Antibody Recognition of a Butyrate Kinase Surface, Studied Through Successive Variants

The target is butyrate kinase from the bacterium *Dyella psychrodurans*, shown here as a sequence that may be only one domain of it. The binder is an antibody Fv, a heavy-chain and a light-chain variable domain. All structures and outcomes below were computed by a structure prediction model, and none has been tested in the laboratory.

Target sequence: MISIVLLINPGSSKIEKLEEAPELLERDGIVFSLRGGPRTPQPTGDRVWDPVAVYAPDELTEEEFQQLFEASRGRVQELNLKY

Starting design: VH: QVQLPESGPRLVKPSETLSLTCSVSGESISSSAKLSTWIRQHPGKGLEWIGNIYHRVPTTYSPSLKTRLTISIDTSKNQFYLRLNSATAADTAVYYCARDGTFFTPSVGPYTTIGVWGQGTTVTVSS VL: DIVMTQSPLSLPVTPGEPASISCRSSQSLLISDGNSDLDWYLQKPGQSPQLLIYLASNRASGVPDRFSGSGSGTYFTLKISRVEAEDVGVYYCMQRLGPPITFGQGTKVEIK

Modelled complex:
Amino acid sequence: MISIVLLINPGSSKIEKLEEAPELLERDGIVFSLRGGPRTPQPTGDRVWDPVAVYAPDELTEEEFQQLFEASRGRVQELNLKY
Amino acid sequence: QVQLPESGPRLVKPSETLSLTCSVSGESISSSAKLSTWIRQHPGKGLEWIGNIYHRVPTTYSPSLKTRLTISIDTSKNQFYLRLNSATAADTAVYYCARDGTFFTPSVGPYTTIGVWGQGTTVTVSS
Amino acid sequence: DIVMTQSPLSLPVTPGEPASISCRSSQSLLISDGNSDLDWYLQKPGQSPQLLIYLASNRASGVPDRFSGSGSGTYFTLKISRVEAEDVGVYYCMQRLGPPITFGQGTKVEIK
Repeated sequence: MISIVLLINPGSSKIEKLEEAPELLERDGIVFSLRGGPRTPQPTGDRVWDPVAVYAPDELTEEEFQQLFEASRGRVQELNLKY
Repeated sequence: QVQLPESGPRLVKPSETLSLTCSVSGESISSSAKLSTWIRQHPGKGLEWIGNIYHRVPTTYSPSLKTRLTISIDTSKNQFYLRLNSATAADTAVYYCARDGTFFTPSVGPYTTIGVWGQGTTVTVSS
Repeated sequence: DIVMTQSPLSLPVTPGEPASISCRSSQSLLISDGNSDLDWYLQKPGQSPQLLIYLASNRASGVPDRFSGSGSGTYFTLKISRVEAEDVGVYYCMQRLGPPITFGQGTKVEIK
């Protein structure tokens, strides 16, 4: 299973579990493109993590994605893990 | 320094479309990771979130209004818009536009939440 | 939807006395590093809402020291150590951890 992190906007994200991380996903009328991973984070204490893949709306430029990623780190712990 | 005047018709007839414009000054809508938000307040009642928009990404709407609601953006005019179809008397309210501010904390990095509100505009839906 | 419940809904106060408002969420508002995604707004009479407290306990710029926020998870408190006449208005807690964004019902603070 892979943790699919969908970054929608600065105030909205969701996590799904999928067997694979496709290049494109569609959810609720938004096309998401794979922007990072899948990669398995290092354990944190006793916790072992599934591989993480980060998605954002395909319409976003790389600069807009980087801004969204940074704005989302405070709410989405998967964005702060080491790999 | 950021200002968000709302504009549009103050009186709307039942079954017609309620249309509002938020004009953003003091910052660019297109150059930041900040939500643009519509909120309303019925007479004598509390605040109700309507929806928000972020760049060209399809909008997030209040579930109760979703079927009648369109929020859109024009980056060249630095404006965002509210359209609420099939208006009824229950849509009578003060309508606010709002935008995120960025607030800094050492523990979680940048935090964004609603930081700037327009002055509000009263819309009455009446025959 | 995350339901936000404030208490009391009406709070008559005497100037110079403390005031306390509570806010309870139907789901945990905890985010990374133990912070809670809970903001407080004040709407003074005839004005737009303004941000008072963010992340449960942080005062926004220009907010007097007499305002303090506390709480974590599902239960939060806003305190005014000594109420002043300019503090009258309606106080709202807000969460935006889950869509939709939701507000408490509001607490009307007024001078008695």

Residues are numbered sequentially along each chain. In the starting design, the heavy chain covered most of the site. Heavy-chain L35 and Y54 lay against target N9 and P10, with Y54 also reaching L60 and L68. Heavy-chain V57 and P58 met target P57, L60 and I30, while heavy-chain R56 formed a salt bridge with target E64. At the other edge, heavy-chain Y111 and light-chain I31 packed against target R75, which also formed a salt bridge with light-chain D37. Each variant below was built on the incumbent, the best design up to that point.

The first variant carried heavy-chain L35Y+Y54N+V108D. L35 and Y54 supplied the apolar contacts with target N9 and P10, and V108 only grazed target R73 and G74. Taken together, these mutations appeared in the model to disfavor binding strongly, and the incumbent stayed. None of the three new residues could be placed with confidence, so the contacts cannot explain the result. One inference is that polar N54 and charged D108 suited the site less well than the side chains they replaced, but the three effects cannot be separated.

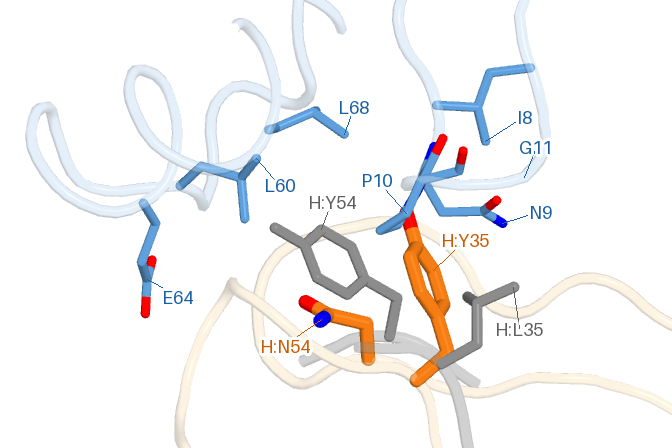
Heavy-chain Y54N and L35Y near target N9, P10, L60 and L68, laid onto the earlier pose, with old side chains gray, new ones orange and target residues blue. In every panel, a dashed line is a polar contact in that particular model; the text follows the consensus of the predictions, so the two can differ.

The next variant paired heavy-chain Y111L with light-chain S32V. Y111 packed on target R75, and S32 made only light contact with the stretch from R73 to Q77. Regarding the target, the Y111L+S32V variant was predicted to be a better binder than the incumbent, and it replaced it. L111 now packed on target G74 and R75, and V32 on G74, R75, V76 and Q77. Valine is larger and less polar than serine, which probably helped it pack there, though the pair was never split.

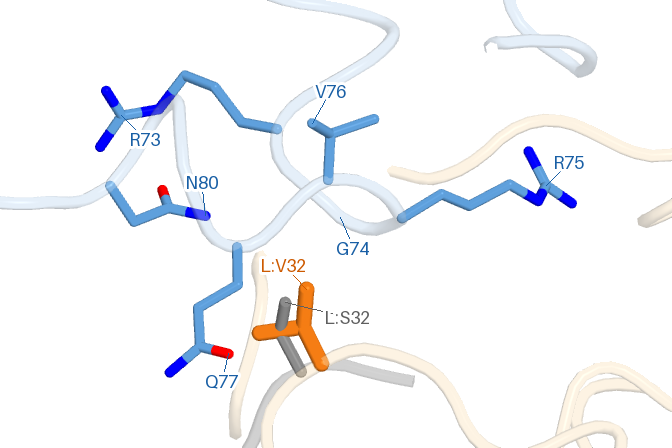
Light-chain S32V beside target G74, R75, V76 and Q77.

Heavy-chain V57F was a single mutation in CDR-H2, where V57 made slight contact with target I30, P57, E59 and L60. V57F against the target: favorable, by prediction, and it became the incumbent. F57 packed on target N9, P10, L60, E64, Q67 and L68. Neighbors adjusted: L35 exchanged N9 and P10 for G11, Y54 left N9, and P58 gained I8 along with a hydrogen bond from its backbone to N9. The likely reason is that a large aromatic ring covers more of this mostly apolar patch than valine can.

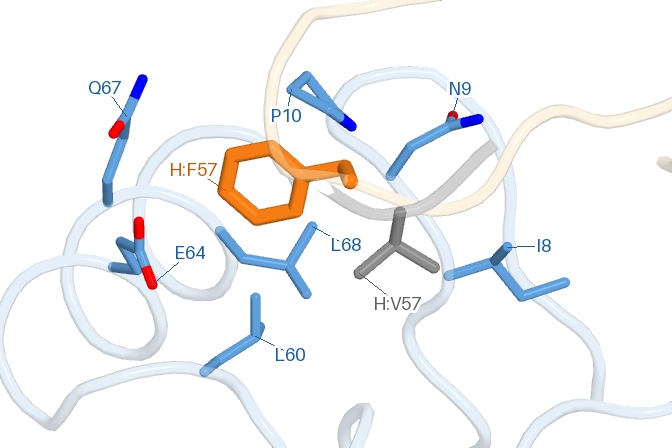
Heavy-chain V57F among target N9, P10, L60, E64, Q67 and L68.

Then came heavy-chain P58V with light-chain I31Y. P58 packed on target I8, I30 and P57 and held its backbone hydrogen bond to N9, while I31 packed on R75. Taken together, P58V+I31Y appeared in the model to disfavor binding strongly, so the incumbent was kept. V58 retained the backbone bond and P57 but lost I8 and I30. Y31 gained a hydrogen bond to target S13 and still packed on R75. The whole pose shifted, and heavy-chain T112 lost its backbone hydrogen bond to R75. The lost apolar contact at position 58 may have contributed, but the shift obscures the cause.

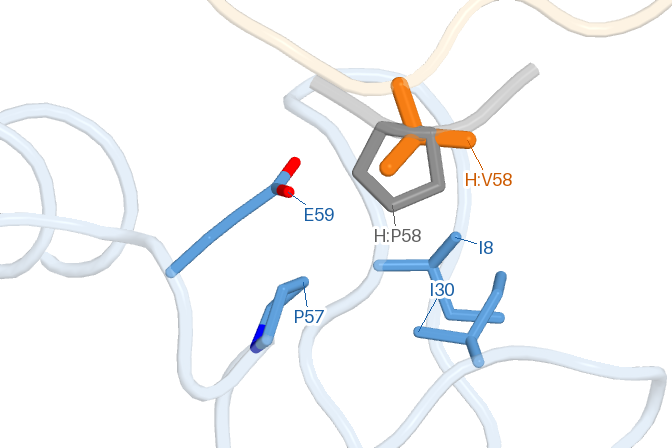
Heavy-chain P58V near target I8, I30 and P57.

Two charged residues were replaced in heavy-chain R56L with light-chain D37S. R56 formed a salt bridge with target E64, and D37 one with target R75. Regarding the target, the R56L+D37S variant was predicted to be about as good a binder as the incumbent, which was retained. L56 still packed on E64, and S37 made a hydrogen bond to R75. These substitute contacts perhaps made up for the lost charge pairs, since both new residues kept touching the same partners.

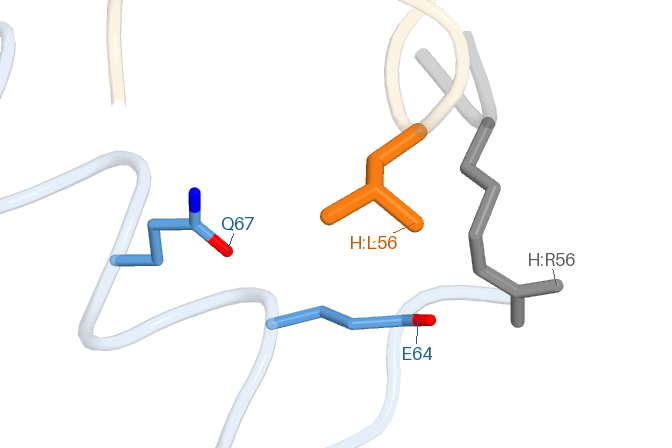
Heavy-chain R56L beside target E64 and Q67.

Heavy-chain A33V+T60S was joined by light-chain R96S. A33 lightly touched target P10 and A71, T60 lightly touched I8, N9 and S12, and R96 packed on R75 despite carrying the same positive charge. A33V+T60S+R96S against the target: favorable, by prediction, and this variant became the incumbent. V33 packed on P10, S60 formed a hydrogen bond to N9, and S96 merely grazed R75. Heavy-chain S32 also gained a hydrogen bond to Q67, and Y54 packed on N9 and G11 as well as P10. Easing the repulsion between two arginines is a plausible contributor, but no single mutation can be credited.

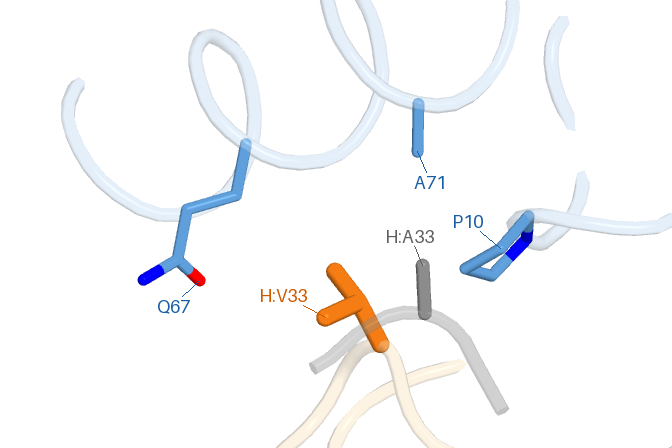
Heavy-chain A33V near target P10, Q67 and A71.

Three neighboring CDR-H2 residues changed in heavy-chain F57T+P58F+S60N. In the incumbent, F57 packed on target N9, P10, L60 and L68, P58 on I8, I30 and P57, and S60 was hydrogen-bonded to N9. Taken together, these mutations appeared in the model to disfavor binding strongly, and the incumbent stayed. T57 formed a hydrogen bond to E59 but lost the broad packing. F58 touched I30, P57 and E59 without the backbone bond to N9, N60 barely met N9, and heavy-chain R56 lost its salt bridge with E64. Threonine is probably too small and polar to replace the phenylalanine ring.

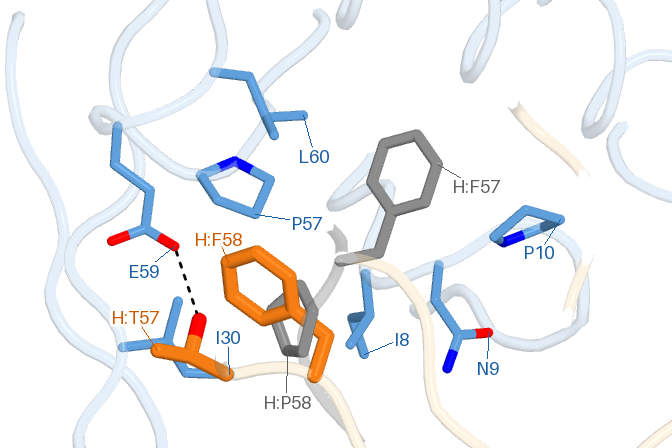
Heavy-chain P58F and F57T near target N9, P10, I30, P57, E59 and L60.

Heavy-chain Y54S+G115A was combined with light-chain V32S. Y54 packed on target N9, P10 and G11, V32 packed along G74 to Q77 and shared a backbone-to-backbone hydrogen bond with G74, and G115 had no steady contact. Regarding the target, this variant was predicted to be a worse binder than the incumbent, which was kept. S54 barely touched P10. S32 formed hydrogen bonds to N80 and to the backbone of R73 and G74, but packed only on G74. Those added polar contacts evidently did not offset the rest, perhaps because so much apolar and aromatic surface was lost. A115 remained out of contact.

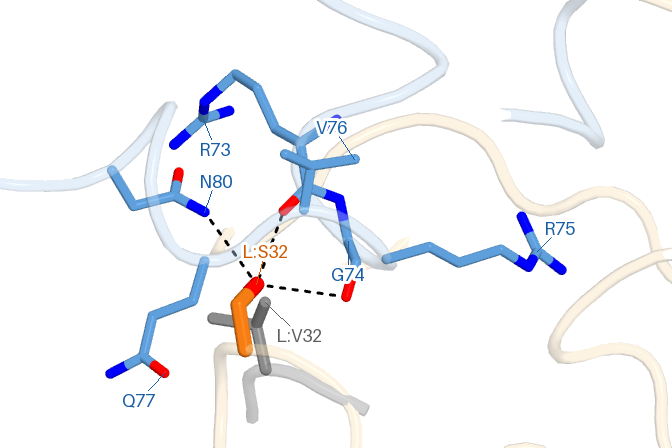
Light-chain V32S near target R73, G74, R75, V76, Q77 and N80.

Heavy-chain R56N+T59S returned to the salt bridge with target E64, along with T59, which only grazed N9. R56N+T59S against the target: strongly unfavorable, by prediction, so the incumbent remained. N56 made only faint contact with L60 and E64, and S59 was as peripheral as T59. Heavy-chain S32 also lost its hydrogen bond to Q67. Asparagine has neither arginine's charge nor its reach, a likely reason for the loss at E64, although the mutations were not tested separately.

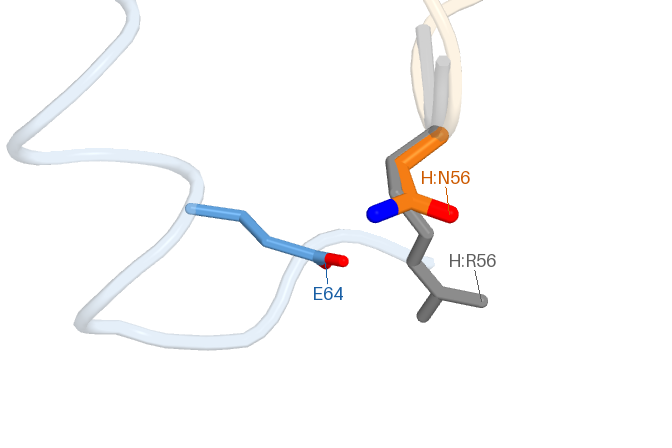
Heavy-chain R56N beside target E64.

Next was heavy-chain R56Y+P58T, replacing the partner of target E64 and the proline packed on I8, I30 and P57. Taken together, the two appeared in the model to disfavor binding strongly, and the incumbent held. Neither new residue was placed with confidence, so there are no contacts to interpret. Tyrosine's lack of a positive charge to pair with E64 may have mattered.

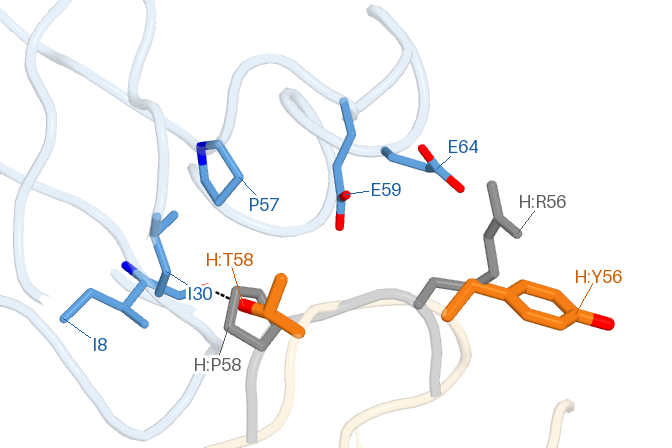
Heavy-chain P58T and R56Y near target I8, I30, P57, E59 and E64.

Heavy-chain S60R was made alone, at the serine hydrogen-bonded to target N9. Regarding the target, the S60R variant was predicted to be a worse binder than the incumbent, which stayed in place. R60 packed on I8 and S12 but lost the bond to N9. Heavy-chain S32 lost its bond to Q67, and Y54 its packing on N9 and P10. Arginine is much larger than serine, and its bulk may have disturbed these neighbors.

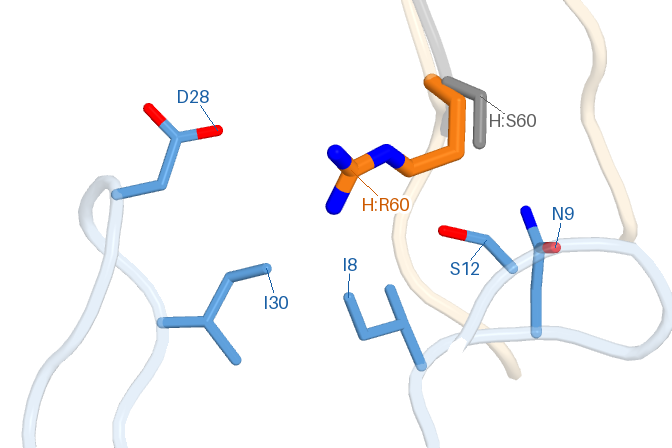
Heavy-chain S60R near target I8, N9 and S12.

Heavy-chain T59L was combined with light-chain G98F+P99F. T59 grazed target N9, G98 grazed G11, and P99 packed on S12. T59L+G98F+P99F against the target: strongly unfavorable, by prediction, and the incumbent was retained. L59 still only skimmed I8 and N9, while neither phenylalanine made steady contact. The large rings may simply not have fitted where small residues had sat.

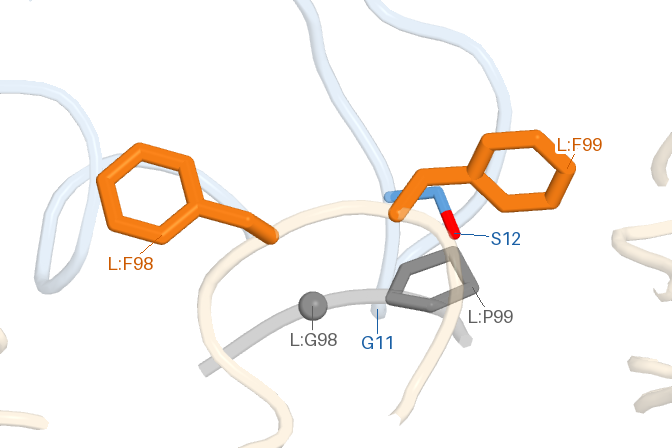
Light-chain P99F and G98F near target G11 and S12.

Heavy-chain S60P, another single mutation, again replaced the serine bonded to target N9. Taken on its own, S60P appeared in the model to disfavor binding strongly, and the incumbent stayed. P60 barely touched N9, and Y54 exchanged its packing on G11 for a side-chain hydrogen bond to that residue's backbone. Proline lacks serine's hydroxyl and also stiffens the chain, which may be why it fared so poorly.

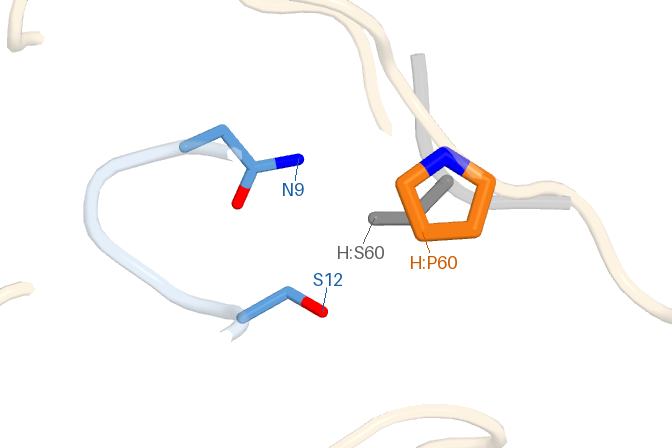
Heavy-chain S60P near target N9 and S12.

Heavy-chain S60T came with light-chain L97M; L97 only skimmed target G11 and R75. Regarding the target, the S60T+L97M variant was predicted to be about as good a binder as the incumbent, which was kept. T60 grazed N9 and S12 without the hydrogen bond, and M97 grazed R75. Losing that bond therefore need not be costly, perhaps because threonine remains small and polar.

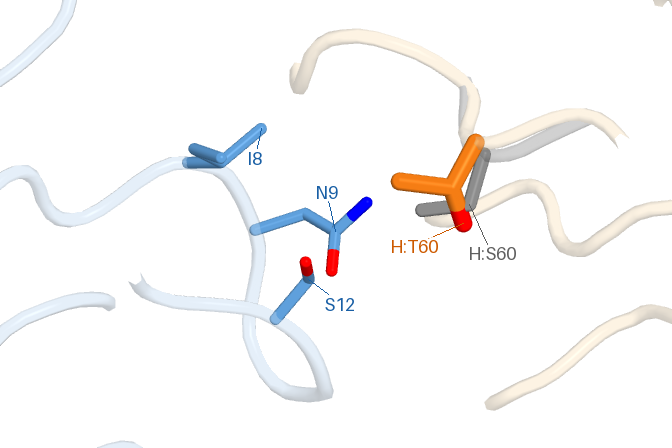
Heavy-chain S60T near target I8, N9 and S12.

Heavy-chain P58G+S107P was joined by light-chain S96L. P58 held its contacts with target I8, I30, P57 and N9, S107 touched nothing steadily, and S96 grazed R75. P58G+S107P+S96L against the target: strongly unfavorable, by prediction, so the incumbent remained. G58 made no steady contact, P107 and L96 made only faint ones, and heavy-chain T112 lost its hydrogen bond to R75. Glycine has no side chain with which to fill the apolar spot, a probable part of the cause.

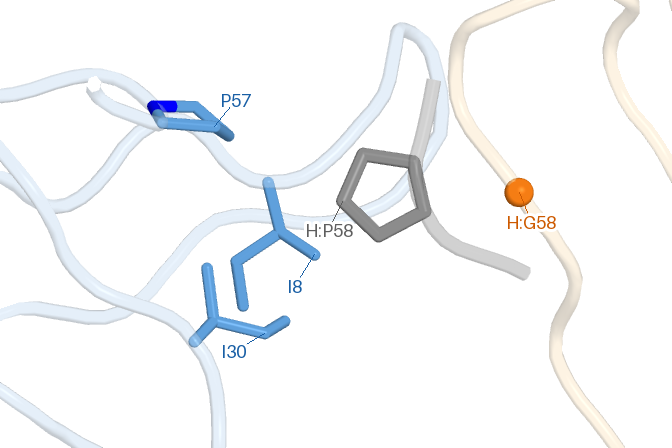
Heavy-chain P58G near target I8, I30 and P57.

Heavy-chain S32Y+F57M+S60N changed the serine bonded to target Q67, the phenylalanine on N9, P10, L60 and L68, and the serine bonded to N9. Taken together, these mutations appeared in the model to disfavor binding strongly, and the incumbent was kept. Y32 packed on E64 and Q67, M57 held N9, L60 and L68 but not P10, and N60 preserved the bond to N9. With so many contacts intact, the contacts do not account for the size of the loss.

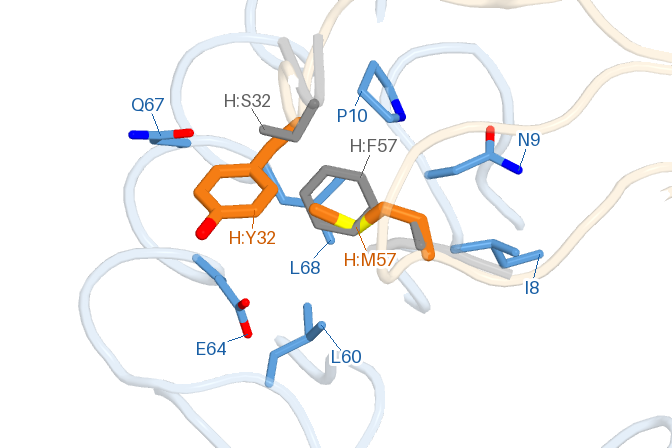
Heavy-chain F57M and S32Y near target N9, P10, L60, E64, Q67 and L68.

The best design overall was therefore the A33V+T60S+R96S variant, which also carried heavy-chain Y111L and V57F and light-chain S32V. It was predicted to be a far better binder than the starting design.

Best design: VH: QVQLPESGPRLVKPSETLSLTCSVSGESISSSVKLSTWIRQHPGKGLEWIGNIYHRFPTSYSPSLKTRLTISIDTSKNQFYLRLNSATAADTAVYYCARDGTFFTPSVGPLTTIGVWGQGTTVTVSS VL: DIVMTQSPLSLPVTPGEPASISCRSSQSLLIVDGNSDLDWYLQKPGQSPQLLIYLASNRASGVPDRFSGSGSGTYFTLKISRVEAEDVGVYYCMQSLGPPITFGQGTKVEIK

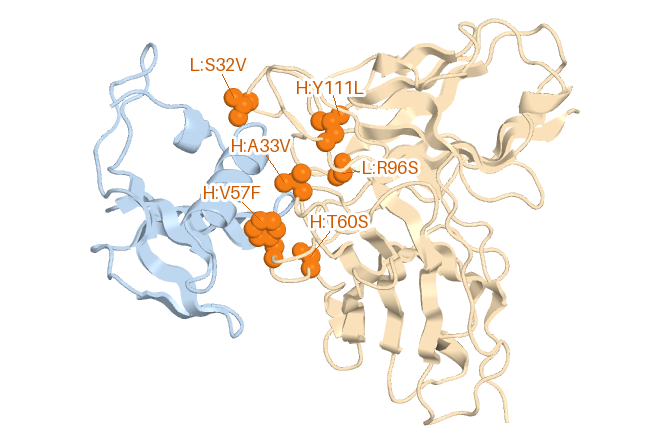
The whole complex, with the target pale blue, the binder pale orange and the side chains that differ from the start shown as orange spheres.

What the predictions favor is a CDR-H2 that presents apolar bulk to the target's N9, P10, L60 and L68. Heavy-chain F57 has the clearest support, since V57F was favorable alone; threonine and methionine there appeared only in losing combinations. Heavy-chain P58 suits the pocket of I8, I30 and P57, and valine, phenylalanine, threonine and glycine all accompanied large losses, though never alone. Y54 is best left aromatic, with the same caution. Position 60 calls for a small polar residue: serine served well and threonine was tolerated beside L97M, while arginine and proline were each unfavorable alone. Opposite target E64, arginine is a sound choice and leucine was tolerated alongside D37S, but asparagine and tyrosine occurred only in strongly unfavorable variants. Around target G74 to Q77, light-chain V32 offers useful apolar contact. Near target R75, it seems prudent to avoid another positive charge at light-chain position 96 and to keep light-chain G98 and P99 small, though none of these was tested in isolation.